# Editing an antibody Fv against ribonuclease H

The target is ribonuclease H, from a marine sediment metagenome.

Target sequence: MTPIIIYTDGSCKGNPGPGGWAAILTRGNEYLAVEGGEAHTTNNRMELTAVIEGIKHLFQVGKFEVRSDSRYVIDTINKGYQRRKNQDLWHELDLYTSTLDIIWTWIKGHNGDYYNEMADRIAQAEAEKWRLITTCTT

Starting antibody, heavy and light variable domains, numbered sequentially along each chain: VH: EVQLQQSGAELVKPGASVKLSCKASGYTFTDYIMHWVKQRPGRGLEWIGRIIPLSGYTKYNLKFKSKATLTVDKPSSTAYMQLSSLTSEDSAVYYCARNRLFTNAPKLYWGQGTTLTVSS VL: QAVVTQESALTTSPGETVTLTCRSSTGAVIDYYGANWVQEKPRHLFTGLIGGTSNRAPGVPARFSGSLIGNKAALTITGAQTEDEAIYFCALFERQQWVFGGGTKLTVL

Backbone model:
């Protein structure tokens, strides 16, 4: 069984501001990419949203690995940090992950990883689309 | 030998609901994504949404989110689209189309279409 | 909202090479799923030709090829045949939605 590895990234223009997220669900050399965005959000919210949405697209097919360049996401989970902000998103994540076997891996962003760079480009493109929508309405 | 066999033409009254079907054969149903597309003369093609049969997860074009409901029946390898609160704007040809769930080059295979006529 | 623009009509002759183009109003957005090309023949006969910008579907004749030209997707028919007379739709994937172009009516005289 080829393992599922999910690469996630979030982007935001301003804090708060227009934001985008992406999740690249991989099986070997093939993938399913999902993305979205919001007009008024933060980078950490987009990072969490990418993880949540990535996991929601799959039925449990064994062990998952989530790869993110967000220390906010990865360290909060792996080091047990307090979840003072974005509690609505952390609660939603817990609903999905309470029955899943997930490996949480920090990866260095902008370091040549094909799927991490794909997630980064898609998240940034989504943030820009939402920025343009907001700008055009003003 | 891949086939997507869609249900026959429908004539329905405004305000009613209709459930269109798309029966798949010749491939593993849960390895693919099923899409639904609307075609009206002079209006081109509109993507309605898709369902992932493996998980039941759906994603809709926002325009159709309150109009269409996508479901599957895994044992029969059949996808369904229910259209509610029908108006004359819903008169169209509706297609199912599939692509492989994991791919870096999604290629669509199309059903033959179902004509829906909404007429008082 | 993204708009995908295609030529409304093109005319060619048997044996000629013709190129159809496709672009998004939001810029070059073909970087992860690429462009899809779909042929419509009479009685709503839809055939997927190309996915991922240049990947031919099984059974599609080799005279159909896909590429990028700048920020446009292109479908090239090398040695057009009379049966290639059809409407050709381009589709691009944006924000988890497929967005179709208006279609190009290809006439082969």
């Amino acid at each position: 069984m080829t393992p599922i590895i999910i690469y996630t990234d979030g982007s935001c223009k301003g804090n708060p501001g227009p934001g985008g997220w992406a999740a690249i669900l991989t099986r070997g050399n093939e993938y399913l990419a999902v993305e979205g965005g919001e007009a008024h959000t933060t980078n950490n919210r987009m990072e969490l949203t990418a993880v949540i949405e990535g996991i929601k697209h799959l039925f449990q097919v064994g062990k998952f690995e989530v790869r993110s360049d967000s220390r906010y996401v990865i360290d909060t989970i792996n080091k047990g940090y307090q979840r003072r902000k974005n509690q609505d998103l952390w609660h939603e994540l817990d609903l999905y992950t309470s029955t899943l076997d997930i490996i949480w891996t920090w990866i260095k962003g902008h370091n040549g990883d094909y799927y991490n760079e794909m997630a980064d480009r898609i998240a940034q493109a989504e943030a820009e689309k939402w920025r343009l929508i907001t700008t055009c309405t003003t | 030998e891949v086939q997507l066999q869609q249900s026959g033409a429908e004539l329905v009254k405004p305000g009613a609901s209709v459930k269109l079907s798309c029966k798949a054969s010749g491939y593993t149903f849960t390895d693919y994504i099923m899409h639904w597309v609307k075609q009206r003369p002079g209006r081109g093609l509109e993507w309605i949404g898709r369902i992932i049969p493996l998980s039941g997860y759906t994603k809709y074009n926002l325009k159709f989110k309150s109009k269409a409901t996508l479901t599957v029946d895994k044992p029969s390898s059949t996808a369904y689209m229910q259209l509610s609160s029908l108006t004359s704007e819903d008169s169209a040809v509706y297609y199912c189309a599939r692509n492989r769930l994991f791919t870096n080059a999604p290629k669509l295979y199309w059903g033959q279409g179902t004509t829906l006529t909404v007429s008082s | 909202q993204a708009v995908v623009t295609q030529e409304s009509a093109l005319t060619t002759s048997p044996g000629e090479t013709v190129t159809l183009t496709c672009r998004s109003s939001t810029g070059a957005v073909i970087d992860y799923y690429g462009a899809n090309w779909v042929q419509e023949k009479p009685r709503h006969l839809f055939t997927g030709l190309i996915g991922g910008t240049s990947n031919r579907a099984p059974g599609v004749p080799a005279r159909f090829s896909g590429s990028l030209i700048g920020n446009k997707a292109a479908l090239t028919i090398t040695g057009a045949q009379t049966e290639d007379e059809a409407i050709y739709f381009c589709a691009l994937f944006e924000r988890q939605q497929w967005v179709f172009g208006g279609g190009t009516k290809l006439t082969v005289l």

Every structure and every effect on binding described here was computed, not measured at the bench.

## 1. Heavy S55→R, light F93→L, light R95→N

The starting design was the first incumbent. Its heavy S55, in CDR-H2, packed against the target's F59. In CDR-L3, light F93 only grazed the target's A33 and E35, while light R95 made a backbone hydrogen bond to E35 and lay against K129. With the three edits together, predicted affinity was lower, and the incumbent stayed. Heavy R55 now packed against L58 instead of F59, light L93 still grazed A33, and light N95 made only slight contacts. Heavy F102 also lost its contact with the target's L25 and T26, and that lost nonpolar contact may be part of the cost.

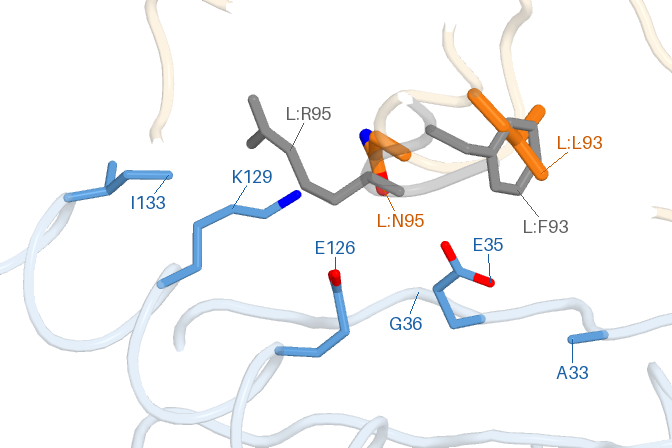
Light R95→N and F93→L, with the old side chains in gray, the new ones in orange and target residues including A33, E35 and K129 in blue. Each close-up shows one of several predicted models, with close polar atoms joined by dashes; the discussion ignores those that don't recur across predictions.

## 2. Light Q96→K

Light Q96, in CDR-L3, packed against the target's V34 and E35 and hydrogen-bonded to E35 through both its backbone and its side chain. This single edit swapped a neutral amide for a positively charged amine. It was computed to be strongly unfavorable, so the incumbent was kept. The model could not settle on a placement for the variant, so there are no new contacts to read. A positive charge near acidic E35 might have looked attractive, so simple charge pairing does not explain the result.

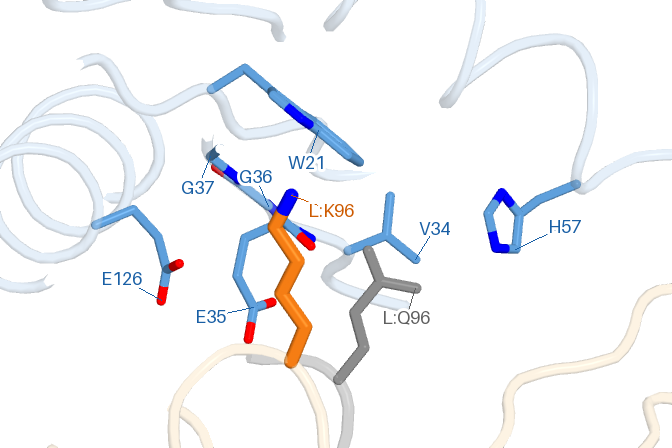
Light Q96→K laid onto the earlier design's pose, with target residues including V34, E35 and H57.

## 3. Heavy F102→D, light R95→Y

Heavy F102, in CDR-H3, lay across the target's L25, T26, R27, E30 and Y31. Light R95 still had its backbone hydrogen bond to E35 and its contact with K129. One edit replaced an aromatic ring with a small acid, and the other put a ring where there had been a positive charge. Predicted binding was greatly reduced, and neither edit was carried forward. The variant's pose was too uncertain to interpret. Aspartate offers none of the ring's nonpolar surface to L25 and Y31, which probably hurt, but the pair was not tested separately.

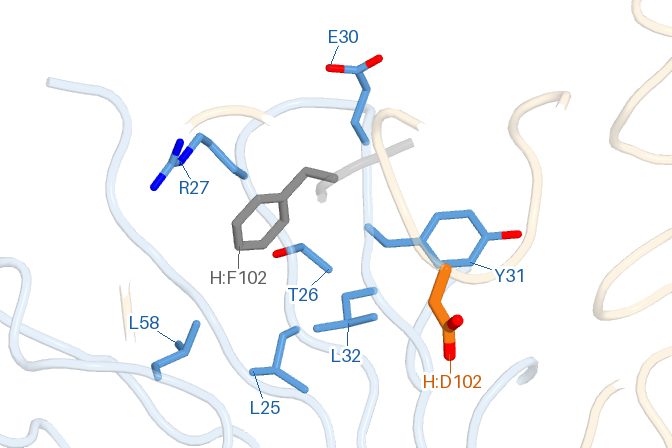
Heavy F102→D laid onto the earlier design's pose, with target residues including L25, R27, E30 and Y31.

## 4. Heavy T103→P

Next to F102 in CDR-H3, heavy T103 met the target through its main chain, in a backbone-to-backbone hydrogen bond with Y31. Proline was the only edit. Predicted affinity fell a long way, and threonine stayed in the incumbent. No reliable arrangement emerged for the variant. Proline has no backbone N–H and stiffens the chain around it, so it may well have disturbed the pairing with Y31.

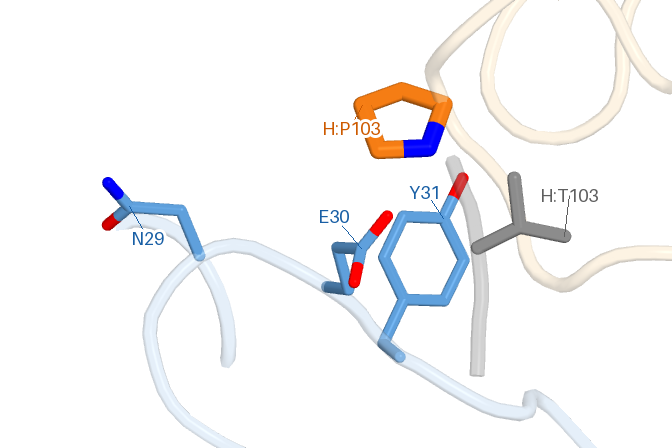
Heavy T103→P laid onto the earlier design's pose, with target residues N29, E30 and Y31.

## 5. Light R95→S

This round changed light R95 alone, replacing the long, positively charged side chain that lay against the target's K129 with a small, neutral one. Predicted binding was improved, and the edit became part of the incumbent. Serine itself made no lasting contact, and the antibody settled into a shifted pose. There, heavy S55 packed against and hydrogen-bonded to the target's H57, and heavy Y57 reached W21 instead of K56. Heavy R50 lost its hydrogen bond to H57. Removing a positive charge from beside K129 probably eased a repulsion.

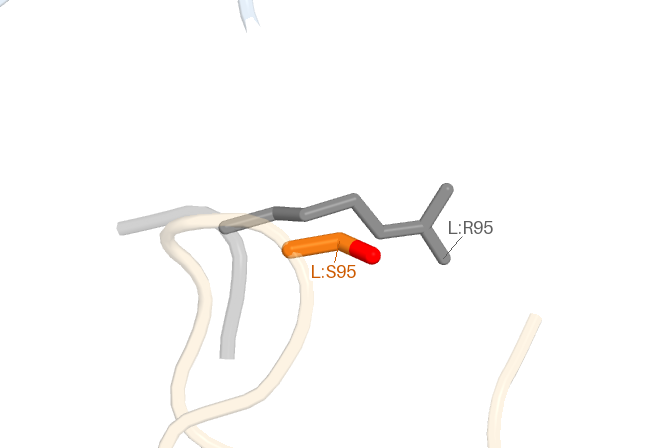
Light R95→S, with the old binder laid onto the new pose and no target residue close enough to be drawn.

## 6. Heavy S55→M, heavy Y57→R, light Y33→I

In the new incumbent, heavy S55 both packed against and hydrogen-bonded to the target's H57. Heavy Y57, also in CDR-H2, packed against W21, V34 and H57, and its side chain hydrogen-bonded to the backbone of E35. Light Y33, in CDR-L1, packed against Y31. The three edits removed a hydroxyl and two aromatic rings. Together they were computed to be highly unfavorable, and the incumbent held. The variant's pose could not be trusted. Methionine cannot replace serine's hydrogen bond, and neither arginine nor isoleucine has a ring, so lost polar and aromatic contacts are a likely cause, with no way to divide the blame.

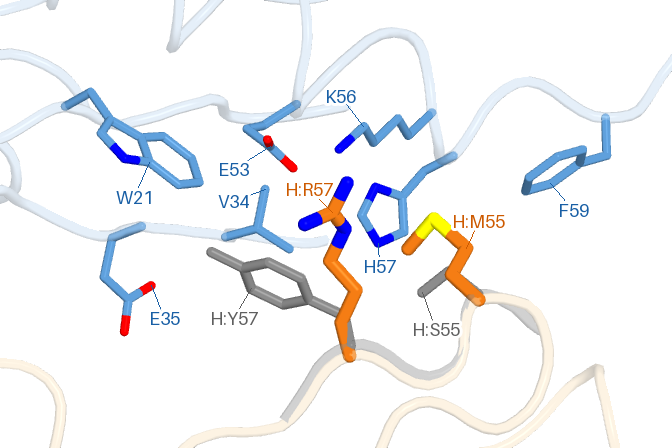
Heavy Y57→R and S55→M laid onto the earlier design's pose, with target residues including W21, V34, K56 and H57.

## 7. Heavy N104→D, light Y32→F

Heavy N104, in CDR-H3, hydrogen-bonded through its side chain to the backbone of the target's N29 and packed against Y31. Light Y32, in CDR-L1, made a backbone hydrogen bond to Y31 and packed against M118. The edits gave the first residue a negative charge and took the hydroxyl from the second. Predicted affinity was much lower, so both original residues stayed. The model gave no dependable view of the new contacts. The target's acidic E30 is next to N29 in the chain, so the added negative charge may have been unwelcome there.

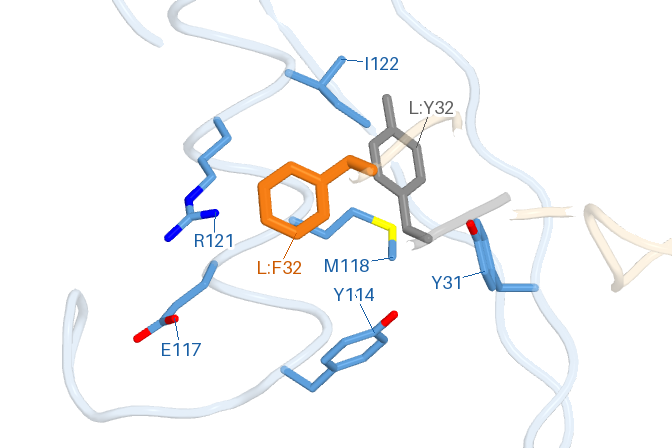
Light Y32→F, with target residues including Y31, M118 and I122.

## 8. Heavy I52→P, heavy Y57→L, heavy F102→Y

Heavy I52, in CDR-H2, packed against the target's L32 and H57. Heavy Y57 kept its contacts with W21, V34 and H57 and its hydrogen bond to the backbone of E35. Heavy F102 now covered L25, R27, Y31 and L32. Predicted binding dropped sharply with all three edits in place, and the incumbent was unchanged. Once more the variant's contacts could not be resolved. Leucine cannot form the hydrogen bond that tyrosine made at position 57, which is one probable cost, but the round does not separate the three.

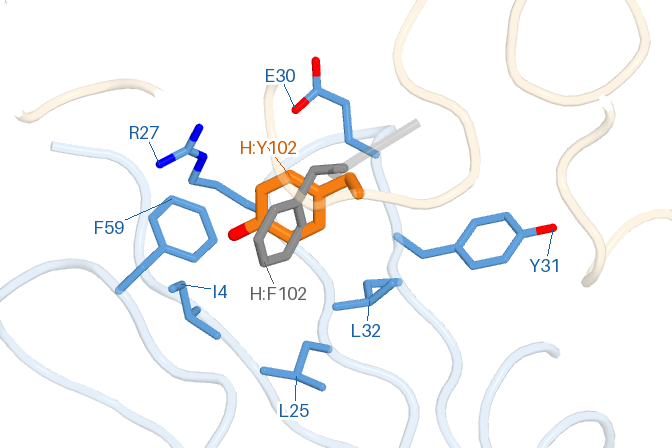
Heavy F102→Y, with target residues including L25, R27, Y31 and L32.

## 9. Heavy T103→H

Threonine's backbone pairing with the target's Y31 was still in place when histidine was tried here, alone. The edit was computed to be unfavorable, and threonine remained. The backbone pairing survived, but the pose moved. Heavy S55 now bonded to the backbone of H57, and heavy Y57 lost both W21 and its hydrogen bond to E35. Heavy F102 gained contact with L58, and light Y33 gained a hydrogen bond to the backbone of A33. Histidine is bulkier than threonine, and making room for it may have caused the shift.

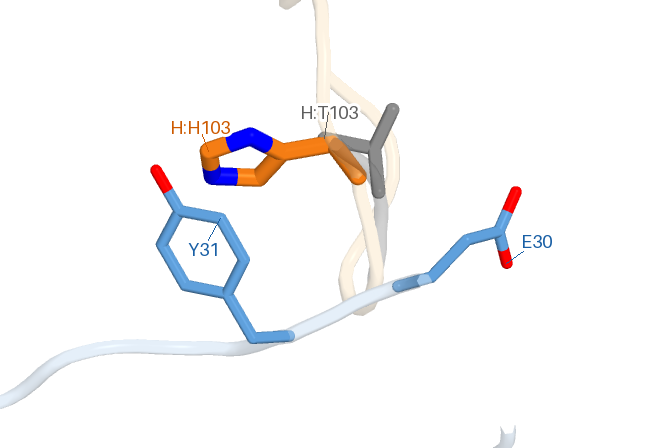
Heavy T103→H, with target residues E30 and Y31.

## 10. Heavy I33→A, heavy R100→K, heavy F102→I

Heavy I33, in CDR-H1, just reached the target's L32. Heavy R100, in CDR-H3, sat near R27, a residue of like charge. Heavy F102 packed against L25, R27, Y31 and L32. All three edits shortened or slimmed the side chain. Predicted affinity was far lower, and none was kept. Alanine touched nothing, lysine was still close to R27, and isoleucine met only E30 and Y31. Heavy K59 also lost its salt bridge with E126. Isoleucine's smaller, non-aromatic surface probably covered too little of the target, though the other edits may share the cost.

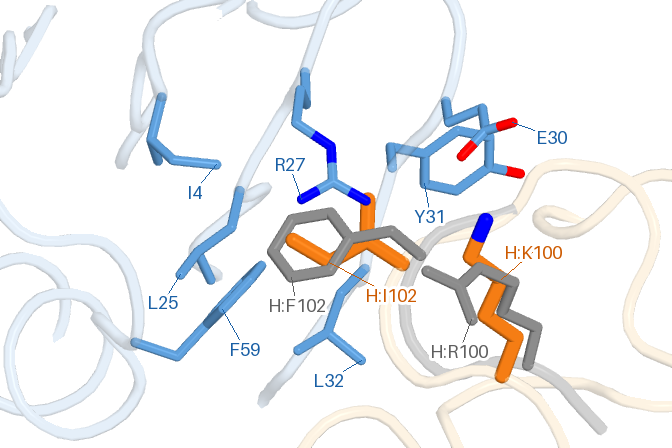
Heavy F102→I and R100→K, with target residues including L25, R27, Y31 and L32.

## 11. Light Y32→W, light Y33→F

Both edits fell in CDR-L1. Light Y32 held its backbone hydrogen bond to the target's Y31 and packed against M118, and light Y33 packed against Y31. Each replacement kept an aromatic ring but lost the tyrosine hydroxyl. Predicted binding was reduced, and the two tyrosines stayed. Tryptophan packed against M118 and R121 without the backbone bond, phenylalanine had only a faint contact with I122, and heavy Y57 lost W21. Both light-chain contacts with Y31 were gone, which plausibly explains part of the loss.

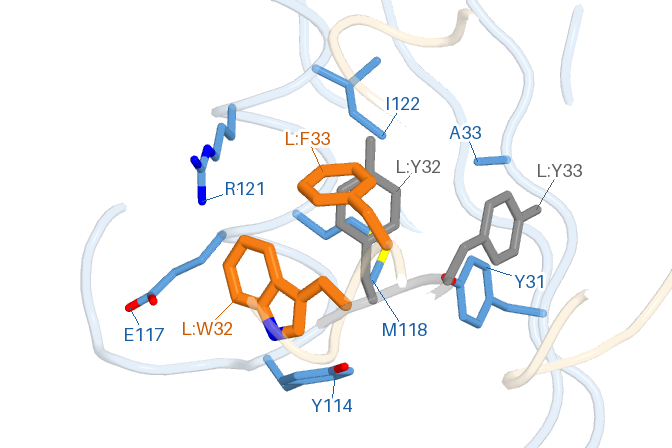
Light Y32→W and Y33→F, with target residues including Y31, M118, R121 and I122.

## 12. Heavy S55→W, heavy R100→T, light Y33→S

Heavy S55 was bonded to and packed against the target's H57, heavy R100 sat near R27, and light Y33 packed against Y31. The edits made the first residue much larger and the other two smaller. The combination was computed to be very unfavorable, leaving the incumbent as it was. Tryptophan hydrogen-bonded to the backbone of L58 and packed against L100, threonine made only slight contact with R27 and E30, and light S33 touched nothing. Heavy Y57 lost its contacts with W21 and E35, and heavy K59 its salt bridge with E126. Tryptophan's bulk probably helped push the antibody out of its earlier pose.

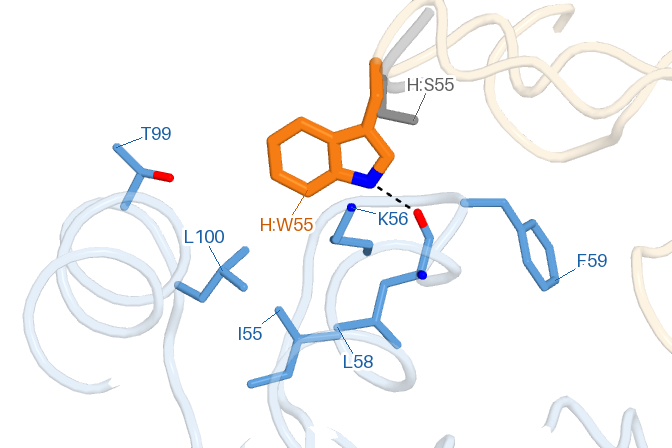
Heavy S55→W, with the old binder laid onto the new pose and target residues including L58, F59 and L100.

## 13. Heavy R100→H, heavy N104→Y

Both edits were in CDR-H3. Heavy R100 lay near the target's like-charged R27, and heavy N104 hydrogen-bonded to the backbone of N29 while packing against Y31. Predicted affinity fell steeply, and neither edit was adopted. Histidine made no lasting contact. Tyrosine still packed against Y31 but lost the bond to N29. Heavy R50 gained a hydrogen bond to the backbone of A33 and heavy Y57 one to E53, while heavy K59 lost its salt bridge with E126. Losing asparagine's polar contact with N29 is a likely part of the penalty.

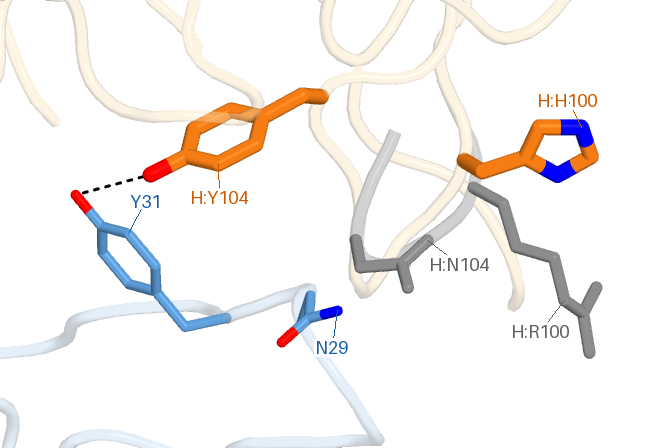
Heavy N104→Y and R100→H, with the old binder laid onto the new pose and target residues N29 and Y31.

## 14. Heavy I33→W, heavy L101→F, light Y32→W

Heavy I33 just reached the target's L32, and heavy L101, in CDR-H3, packed against the same residue. Light Y32 had its backbone bond to Y31 and its contact with M118. Each edit brought in a larger aromatic side chain. Predicted binding was much reduced, and the incumbent stood. Yet heavy W33 packed against L32 and H57, heavy F101 kept L32, and light W32 kept its backbone bond while moving to I122. Heavy S55 lost H57, although heavy R50 gained a hydrogen bond to it. The contacts do not account for so large a drop, though crowding by the added bulk is possible.

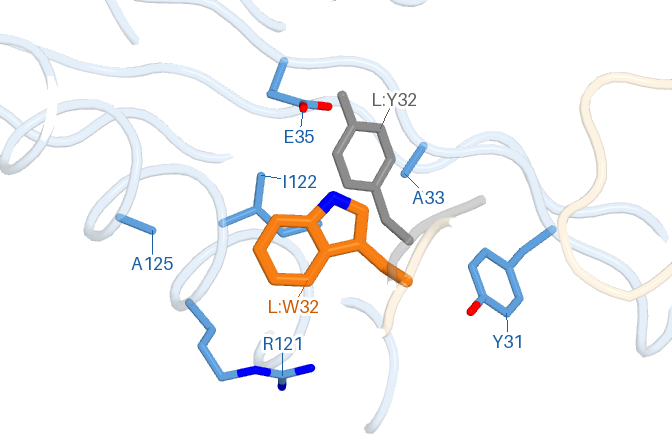
Light Y32→W, with the old binder laid onto the new pose and target residues including Y31, A33, E35 and I122.

## 15. Light F93→Y, light E94→Q

Neither of these CDR-L3 residues had a lasting contact with the target in the incumbent. One edit added a hydroxyl, and the other removed a negative charge. Predicted affinity was higher, and both edits were carried forward. Light Y93 still touched nothing, and light Q94 came just within reach of the target's E35. The pose shifted: heavy R50 hydrogen-bonded to H57, and heavy Y57 bonded to E53 and packed against K56, while heavy S55 lost H57. Taking a negative charge away from the neighborhood of E35 may have helped, but the two edits were not separated.

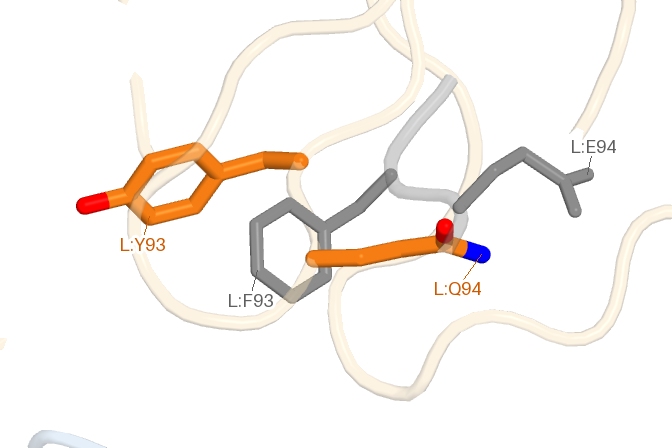
Light E94→Q and F93→Y, with the old binder laid onto the new pose and no target residue close enough to be drawn.

## 16. Heavy L54→T, light S95→G, light Q96→E

Heavy L54, in CDR-H2, had no steady contact. Light S95 now packed against the target's E35, and light Q96 packed against L32 and hydrogen-bonded to H57. The edits made the first residue more polar, trimmed the second to glycine and gave the third a negative charge. Predicted binding was improved, and all three entered the incumbent. Light E96 kept the hydrogen bond to H57 and packed against H57 and V34. Heavy T54 lightly met L58 and F59, and light G95 lightly met E35. Light Y32 exchanged its bonds to Y31 and E35 for one to the backbone of A33. Histidine can carry a positive charge, so glutamate may suit H57, but the credit belongs to the set.

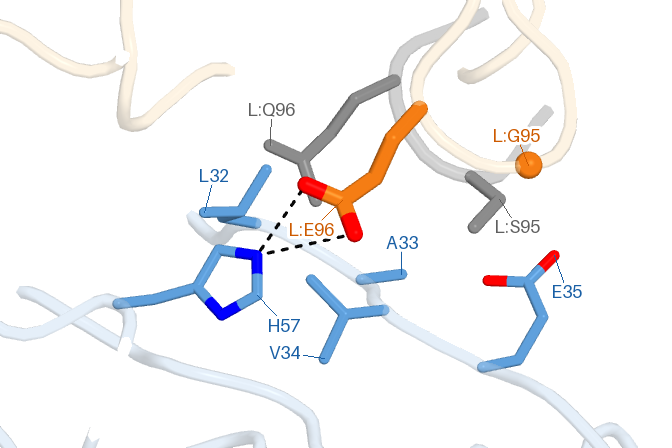
Light Q96→E and S95→G, with target residues including V34, E35 and H57.

## 17. Heavy I33→V

Heavy I33, in CDR-H1, had only a light contact with the target's L32. Valine, one carbon smaller, was the sole edit. It was computed to be markedly unfavorable, and isoleucine stayed. Valine did not reach the target, and the pose shifted. Heavy Y57 lost its hydrogen bond to E53, heavy N104 its contact with E30, and light Y32 its bond to the backbone of A33. The smaller side chain may have left a gap, but so slight a contact does not by itself explain so large a loss.

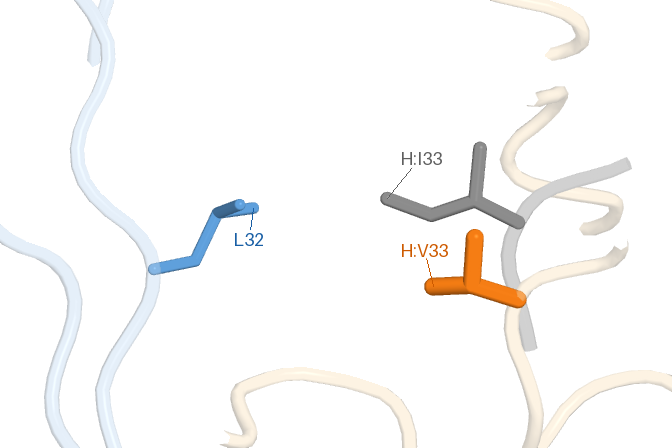
Heavy I33→V, with target residue L32.

## The final design

The best design was the incumbent from round 16. It differs from the start by heavy L54→T and light F93→Y, E94→Q, R95→G and Q96→E, and its predicted affinity was far higher than that of the starting antibody.

Final antibody, heavy and light variable domains: VH: EVQLQQSGAELVKPGASVKLSCKASGYTFTDYIMHWVKQRPGRGLEWIGRIIPTSGYTKYNLKFKSKATLTVDKPSSTAYMQLSSLTSEDSAVYYCARNRLFTNAPKLYWGQGTTLTVSS VL: QAVVTQESALTTSPGETVTLTCRSSTGAVIDYYGANWVQEKPRHLFTGLIGGTSNRAPGVPARFSGSLIGNKAALTITGAQTEDEAIYFCALYQGEQWVFGGGTKLTVL

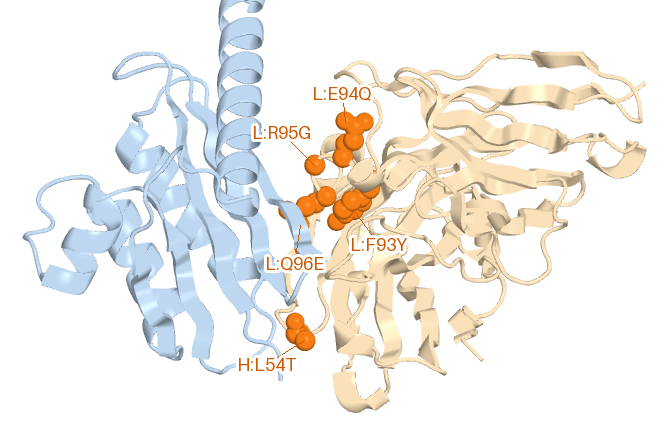
The whole final complex, with the target in pale blue, the binder in pale orange and the side chains that differ from the start as orange spheres.

## What this target wants from a binder

The predictions favor a heavy chain that covers the target's strand from L25 to Y31 and the nearby H57, with a light chain that adds compact, well-matched contacts around A33 to E35.

In CDR-H3, position 102 favors phenylalanine, which lies across L25, T26, R27, E30 and Y31. Aspartate, tyrosine and isoleucine all came with large predicted losses, though always alongside other edits. Position 103 favors threonine and an undisturbed backbone pairing with Y31: proline and histidine each lowered predicted affinity on their own, proline far more. Position 104 favors asparagine, which bonds to the backbone of N29. Arginine at 100 ends in a salt bridge with E30. Replacements at 100 and 104 did poorly, but only in company.

In CDR-H2, R50 and Y57 supply hydrogen bonds around H57, E53 and K56, and a small serine at 55 fits against F59. Larger side chains at 55, and non-aromatic ones at 57, appeared only in combinations that scored worse. In CDR-H1, isoleucine at 33 looks sensitive to size, since valine alone was costly.

In the light chain, tyrosine at 32 is favored for its bond to the backbone of A33, though its replacements were never tested alone. Position 95 favors a small, neutral residue over arginine: serine helped by itself, and glycine was part of a favorable set. At 96, glutamate facing H57 belongs to the best design, while lysine alone was strongly unfavorable. The predictions therefore advise against a positive charge at light 95 or 96, proline at heavy 103, and any trimming of heavy 33.